Side-chain changes in a minibinder against a DUF6916 protein

The target was a DUF6916 domain-containing protein from Paenibacillus.

Target sequence: MTEVQAYKNAVNGKFQVLGVEPLLELELVNVEDRGVSGGYESFTLVFRGPQTPFIPQQTIVLRHADLEDEAMLVVPIGQDASGYKYEAVFNRLAQL

Starting binder sequence: RLKLLYIMSFIRNSPDKPKSEEDLKKFLELAKKIAEKEYGKVVEARVREGEGGFLIAELFVEEQ

In silico complex, binder last:
Amino acid sequence: MTEVQAYKNAVNGKFQVLGVEPLLELELVNVEDRGVSGGYESFTLVFRGPQTPFIPQQTIVLRHADLEDEAMLVVPIGQDASGYKYEAVFNRLAQL
Amino acid sequence: RLKLLYIMSFIRNSPDKPKSEEDLKKFLELAKKIAEKEYGKVVEARVREGEGGFLIAELFVEEQ
């Protein structure tokens, strides 16, 4: 389980979508950290991907060179001239 | 207190036209039903818009 600070340190990093050919990468562009409440941490990862392929809402496994592979539900939230943006929402028990 | 549990998105059929209050309500009702089926009780749904005609439903549950 990758800590939220590790994601913050990986902003602007490239994440490979596993199981997709040709190589598909997403860029982590922001971490919306809502902190810890009631023992749970809440944060959202914001990714940018290319115009092609479009990723419909689904769980994918993402790999970053310095992090463990992690499965997450990604949801497309917008499209502009550069491609698509996606969000993945996390709600999980905070580690002490 | 409310905690964001889940989001889902849809692309509007007519992104260039004003969205009616009834259409937004229908979207939120559908999103809430889907989320409750998959993830249990949802106490609130909110909507925001994204570029390219996306509507994003934000689904909340009550913190314990």

All structures and binding outcomes here are computed predictions, with no measurements behind them.

With glutamine in place of Ile11 in the binder, recognition of the target was predicted to improve. Isoleucine, on the first strand, had made no lasting contact, whereas the glutamine amide hydrogen-bonded to target Gln79. The binder's Gly52 also gained a backbone hydrogen bond with that residue's main chain. A polar side chain evidently suited this spot, and the mutant became the running best.

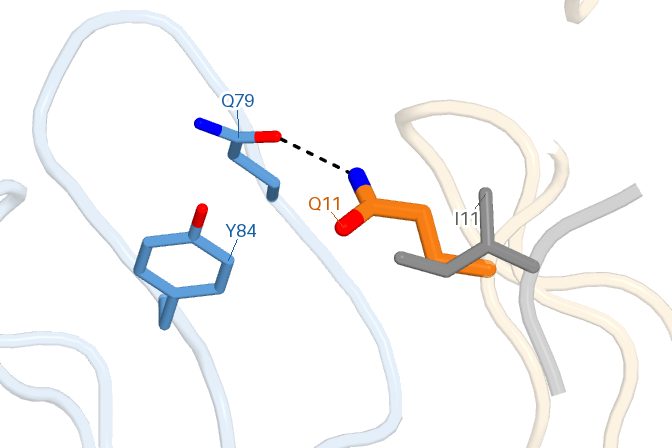
Glutamine in place of Ile11 near target Gln79 and Tyr84, with the old side chain gray, the new one orange and target residues blue. Throughout, dashed lines are the polar contacts of just the one model drawn; the text goes by what most predictions agree on, which may be fewer bonds.

The binder with glutamate in place of Leu5 and isoleucine in place of Phe10 was predicted to outbind the running best. Position 5 only grazed target Val89 and Asn91 before and after, position 10 made no steady contact, and the binder's Lys3 lost its packing against target Asn91. The contacts did not explain the gain, and neither change could be credited alone. Both were carried forward.

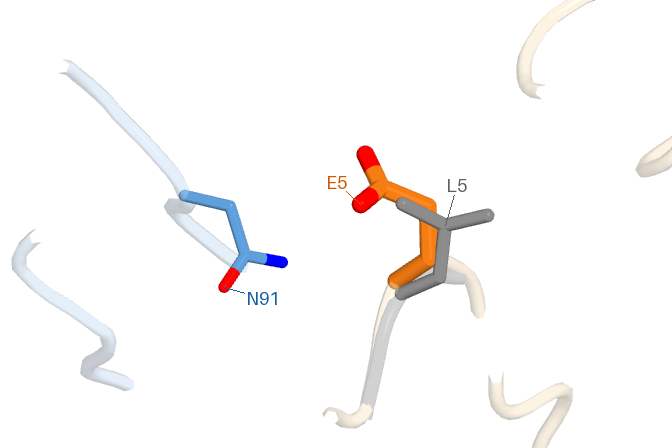
Glutamate in place of Leu5, near target Asn91.

In silico, affinity fell sharply with arginine in place of Glu5 and phenylalanine in place of Arg48. No reliable binding pose emerged. Arg48, on the second strand, had formed a salt bridge with target Glu87, which phenylalanine cannot do. That loss was a plausible cause, though the charge reversal at position 5 may also have mattered.

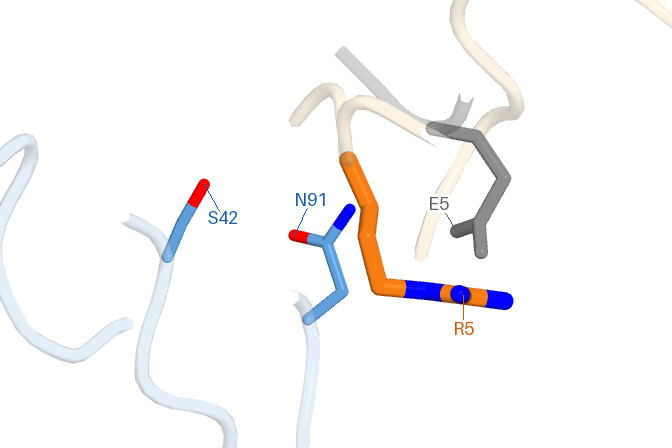
Arginine in place of Glu5, overlaid on the earlier pose near target Ser42 and Asn91.

With valine in place of Ile56, predicted recognition deteriorated greatly, and the binder had no well-defined placement. Ile56, on the third strand, had packed against target Ile77. Valine is similarly branched but one carbon shorter, so this hydrophobic contact seemed to need the extra reach.

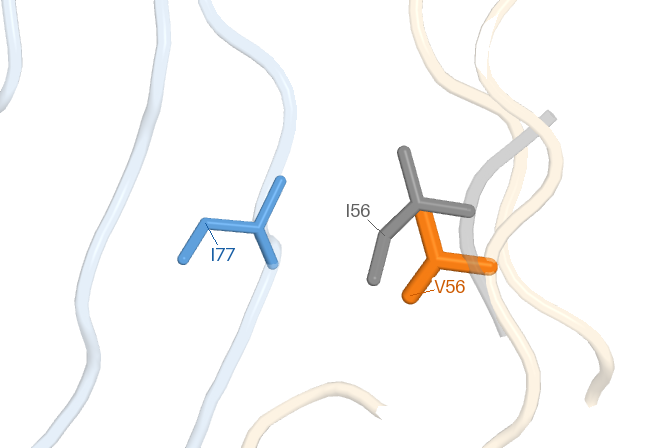
Valine in place of Ile56, overlaid on the earlier pose near target Ile77.

The mutant with methionine in place of Arg1 and alanine in place of Asp16 was predicted to fall far short of the running best, with no dependable pose. Both positions lay in loops, where Arg1 had only brushed target Ser37 and Asp16 had no steady partner. Such sparse contacts left the loss unexplained.

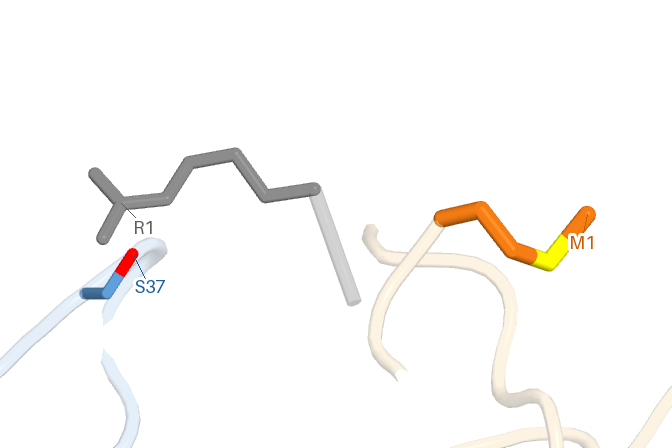
Methionine in place of Arg1, near target Ser37.

With histidine in place of the binder's Phe54, computed affinity declined steeply and the pose became uncertain. The phenyl ring, on the third strand, had rested against target Pro76, Ile77, Gly78 and Tyr84. Histidine is also aromatic, but its smaller, more polar ring probably covered this largely nonpolar patch poorly.

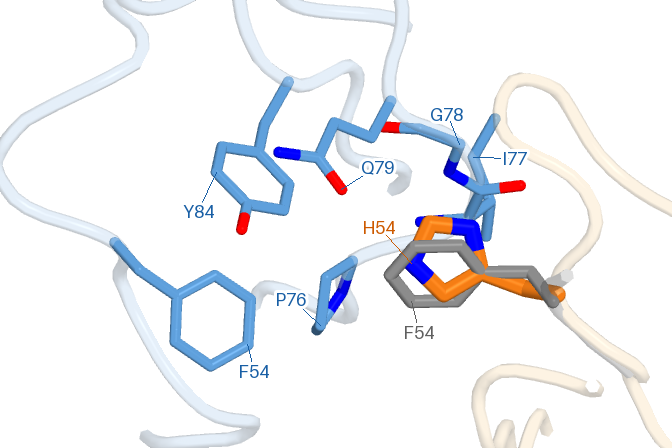
Histidine in place of binder Phe54, overlaid on the earlier pose near target Pro76, Ile77, Gly78 and Tyr84.

With aspartate in place of Tyr6, recognition was expected to be much poorer, and no convincing complex formed. This first-strand tyrosine had both hydrogen-bonded to target Gln57 and packed against target Leu73. A short carboxylate would probably struggle to span that distance and would bring charge near a hydrophobic side chain.

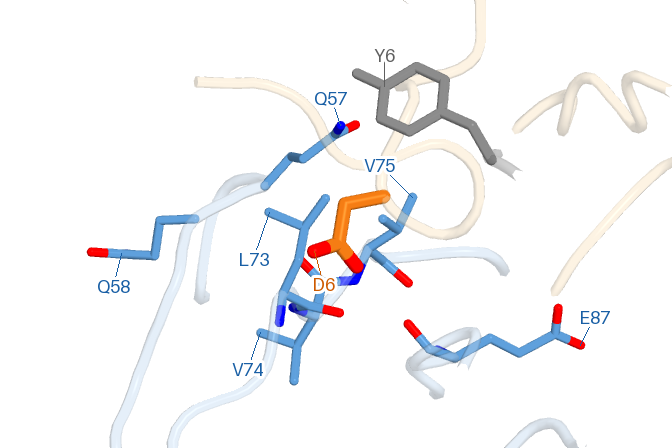
Aspartate in place of Tyr6, overlaid on the earlier pose near target Gln57, Leu73, Val75 and Glu87.

The binder with isoleucine in place of Lys3 was predicted to underperform the running best by a wide margin, and could not be placed reliably. Lys3, early in the first strand, had only skimmed target Tyr40 and Asn91. A flexible, charged side chain may have suited that polar edge, but the contacts could not account for so large a drop.

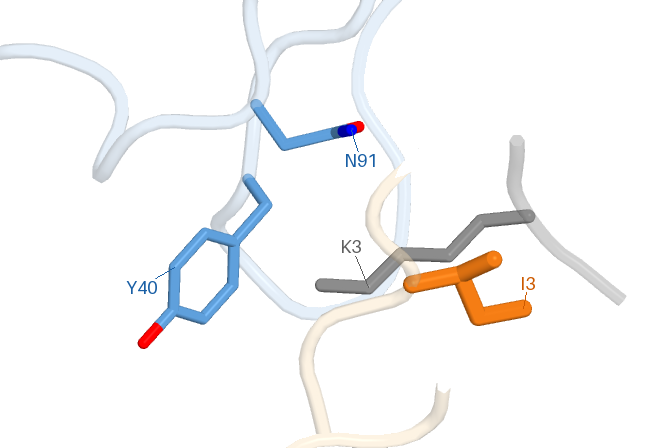
Isoleucine in place of Lys3, overlaid on the earlier pose near target Tyr40 and Asn91.

In silico, leucine in place of the binder's Phe54 lowered affinity greatly and left no trustworthy pose. Leucine kept the hydrophobicity but lacked a flat face to lay against target Pro76, Ile77, Gly78 and Tyr84. Taken with the histidine mutant, this suggested that the patch needed a ring both broad and nonpolar.

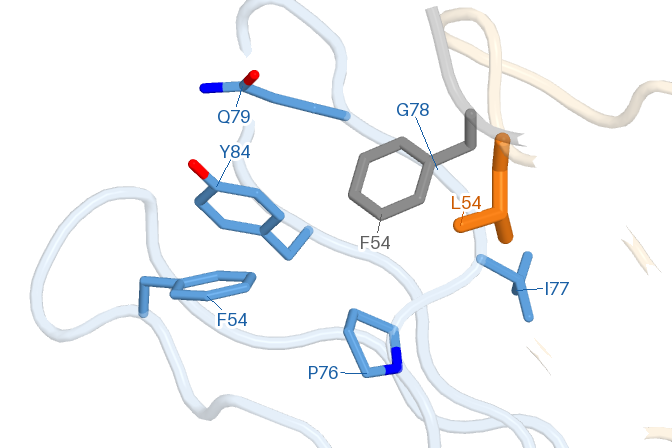
Leucine in place of binder Phe54, overlaid on the earlier pose near target Pro76, Ile77, Gly78 and Tyr84.

With glycine in place of Gln11, modelled recognition worsened markedly and the binding mode was unresolved. Glycine removed the amide that had bonded to target Gln79. Since the original isoleucine had also lacked that bond, glycine's flexibility may have done further harm by loosening the strand.

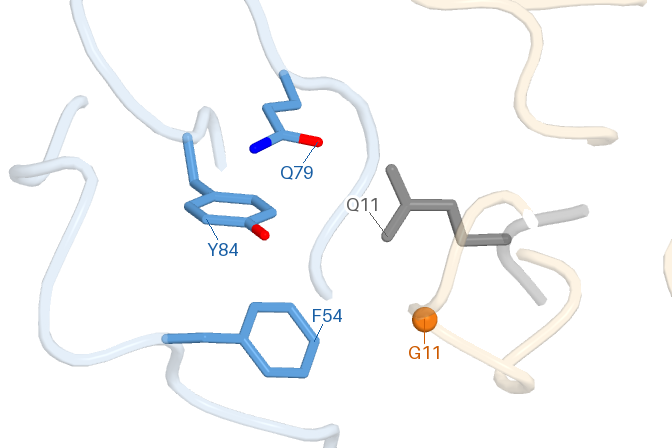
Glycine in place of Gln11, overlaid on the earlier pose near target Phe54, Gln79 and Tyr84.

The mutant with isoleucine in place of Leu4 and phenylalanine in place of Glu63 was predicted to bind far less well than the running best, with no settled pose. Leu4, on the first strand, had packed against target Arg34 and Val89 and made a backbone hydrogen bond to target Asn91. Glu63, in the binder's tail, had hydrogen-bonded to target Ser37 and the backbone of target Gly38. Phenylalanine cannot replace such bonds, and isoleucine branches differently from leucine, so either change could have been responsible.

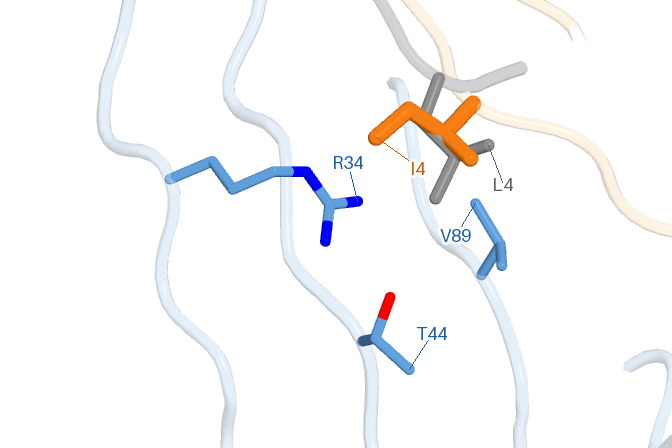
Isoleucine in place of Leu4, overlaid on the earlier pose near target Arg34, Thr44 and Val89.

Computed affinity dropped heavily with tyrosine in place of Arg48 and leucine in place of the binder's Phe54. The complex was again poorly defined. Tyrosine lacked the charge to pair with target Glu87, but the leucine had already been damaging alone, so the cost of losing the salt bridge remained unknown.

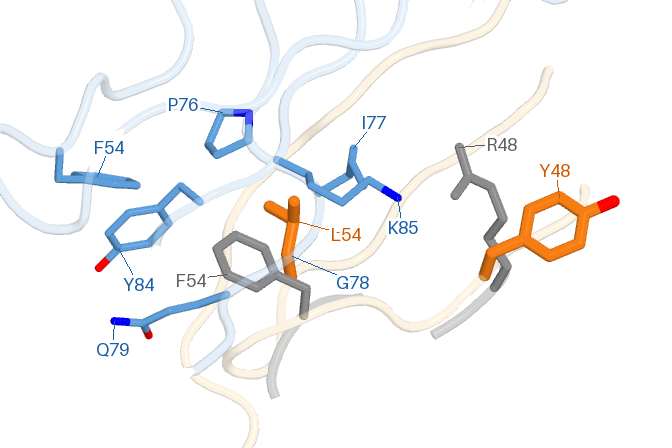
Tyrosine in place of Arg48 and leucine in place of binder Phe54, overlaid on the earlier pose near target Pro76, Ile77, Tyr84 and Lys85.

With leucine in place of the binder's Phe54 and valine in place of Glu63, recognition was predicted to deteriorate severely, and no credible pose was found. Valine could not reproduce the glutamate's hydrogen bonds to target Ser37 and Gly38. Here too, losing the phenyl ring could explain the result by itself.

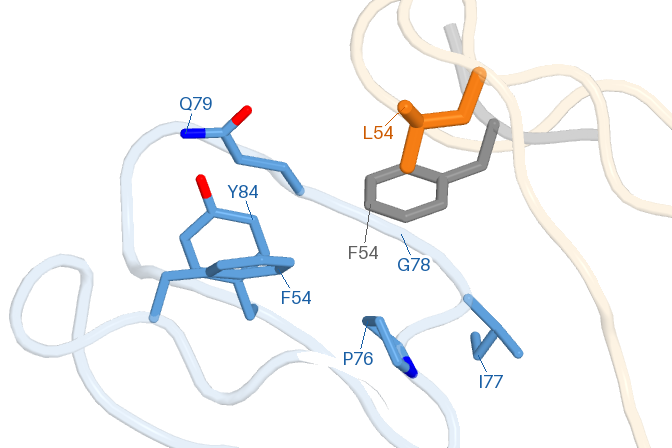
Leucine in place of binder Phe54, overlaid on the earlier pose near target Pro76, Ile77, Gly78 and Tyr84.

The binder with phenylalanine in place of Leu4 and arginine in place of Tyr6 trailed the running best badly in predicted binding. Its pose shifted. Phe4 only grazed target Asn91, without leucine's packing or backbone bond, and Arg6 scarcely met target Gln57 and Leu73. The binder's Glu63 also let go of target Ser37. The new side chains apparently fitted this surface poorly, though their effects could not be separated.

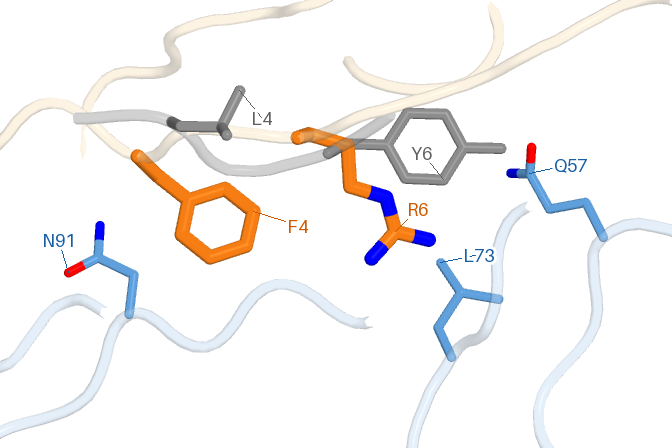
Phenylalanine in place of Leu4 and arginine in place of Tyr6 near target Gln57, Leu73 and Asn91, with the old binder overlaid on the new pose.

In silico, affinity with aspartate in place of Glu51 was on par with the running best. Both residues, on the second strand, made a backbone-to-backbone hydrogen bond with target Gln79, and both held a negative charge near target Asp80. Shortening the side chain altered neither feature, and the change was not kept.

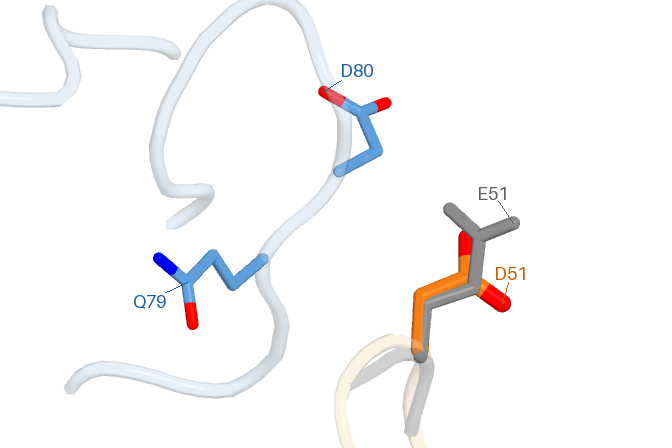
Aspartate in place of Glu51, near target Gln79 and Asp80.

With glutamate in place of Leu4, predicted recognition continued about unaltered. The contacts nonetheless rearranged. Glu4 packed against target Asn91, giving up leucine's contacts with target Arg34 and Val89. The binder's Glu5 took over the backbone bond to Asn91 and formed a salt bridge with Arg34. Its Glu63 switched from target Ser37 to target Tyr40, while its Tyr6 lost contact with target Gln57 and Leu73. Gains apparently offset losses, and leucine was retained.

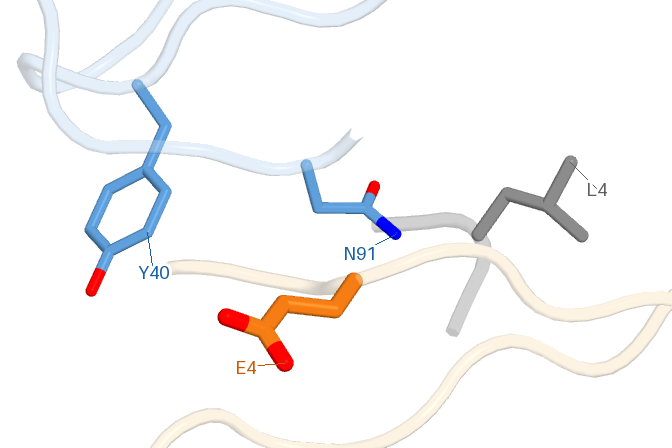
Glutamate in place of Leu4 near target Tyr40 and Asn91, with the old binder overlaid on the new pose.

The binder with valine in place of Glu5 was predicted to outbind the running best. Valine touched target Val89 and Asn91 as lightly as glutamate had, but the binder's Lys3 regained its packing against Asn91. Valine favors strand conformations and may have steadied this segment, an indirect effect that the contacts could not establish. The change was kept.

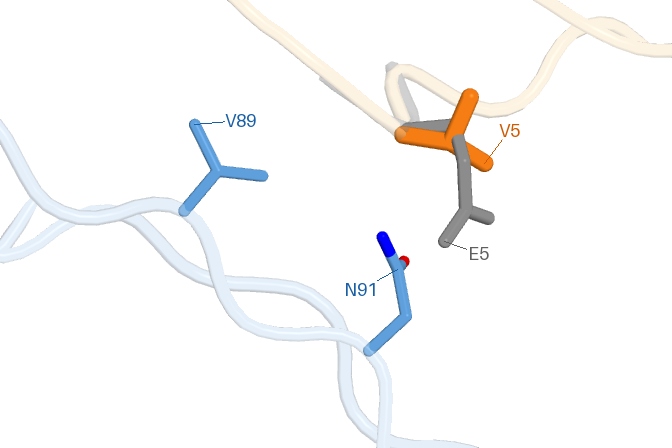
Valine in place of Glu5, near target Val89 and Asn91.

This mutant was the best overall. It differed from the start by Val5, Ile10 and Gln11, and was predicted to bind far better, with a well-defined interface.

Final binder sequence: RLKLVYIMSIQRNSPDKPKSEEDLKKFLELAKKIAEKEYGKVVEARVREGEGGFLIAELFVEEQ

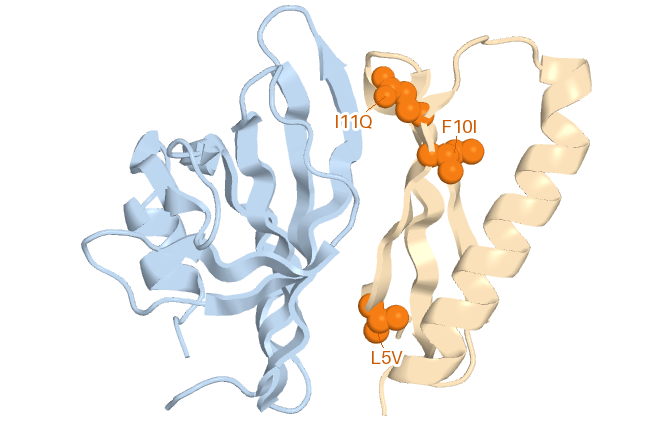
The final complex, with the target pale blue, the binder pale orange and the side chains that differ from the start as orange spheres.

The predictions favored a binder that laid hydrophobic side chains against the target's strands and placed polar partners around them. The clearest preferences in the binder were phenylalanine at 54, against target Pro76, Ile77, Gly78 and Tyr84; isoleucine at 56, against target Ile77; and glutamine at 11, bonded to target Gln79. Tyrosine at 6 supplied both a ring for target Leu73 and a hydroxyl for target Gln57. Lysine at 3 and valine at 5 were preferred near target Asn91, for less evident reasons.

The binder's Leu4 packed against target Arg34 and Val89, although glutamate was tolerated through a rearrangement, and either acidic residue served at 51, which bonded through its backbone. The binder's Arg48 and Glu63 paired with target Glu87 and Ser37, respectively, but were never changed alone. Its Ile7, against target Val75, Glu87 and Val89, and its Ser9, bonded to the backbone of target Pro76, went untested. The predictions disfavored a polar ring or leucine at 54, a shorter side chain at 56, aspartate at 6, glycine at 11 and isoleucine at 3.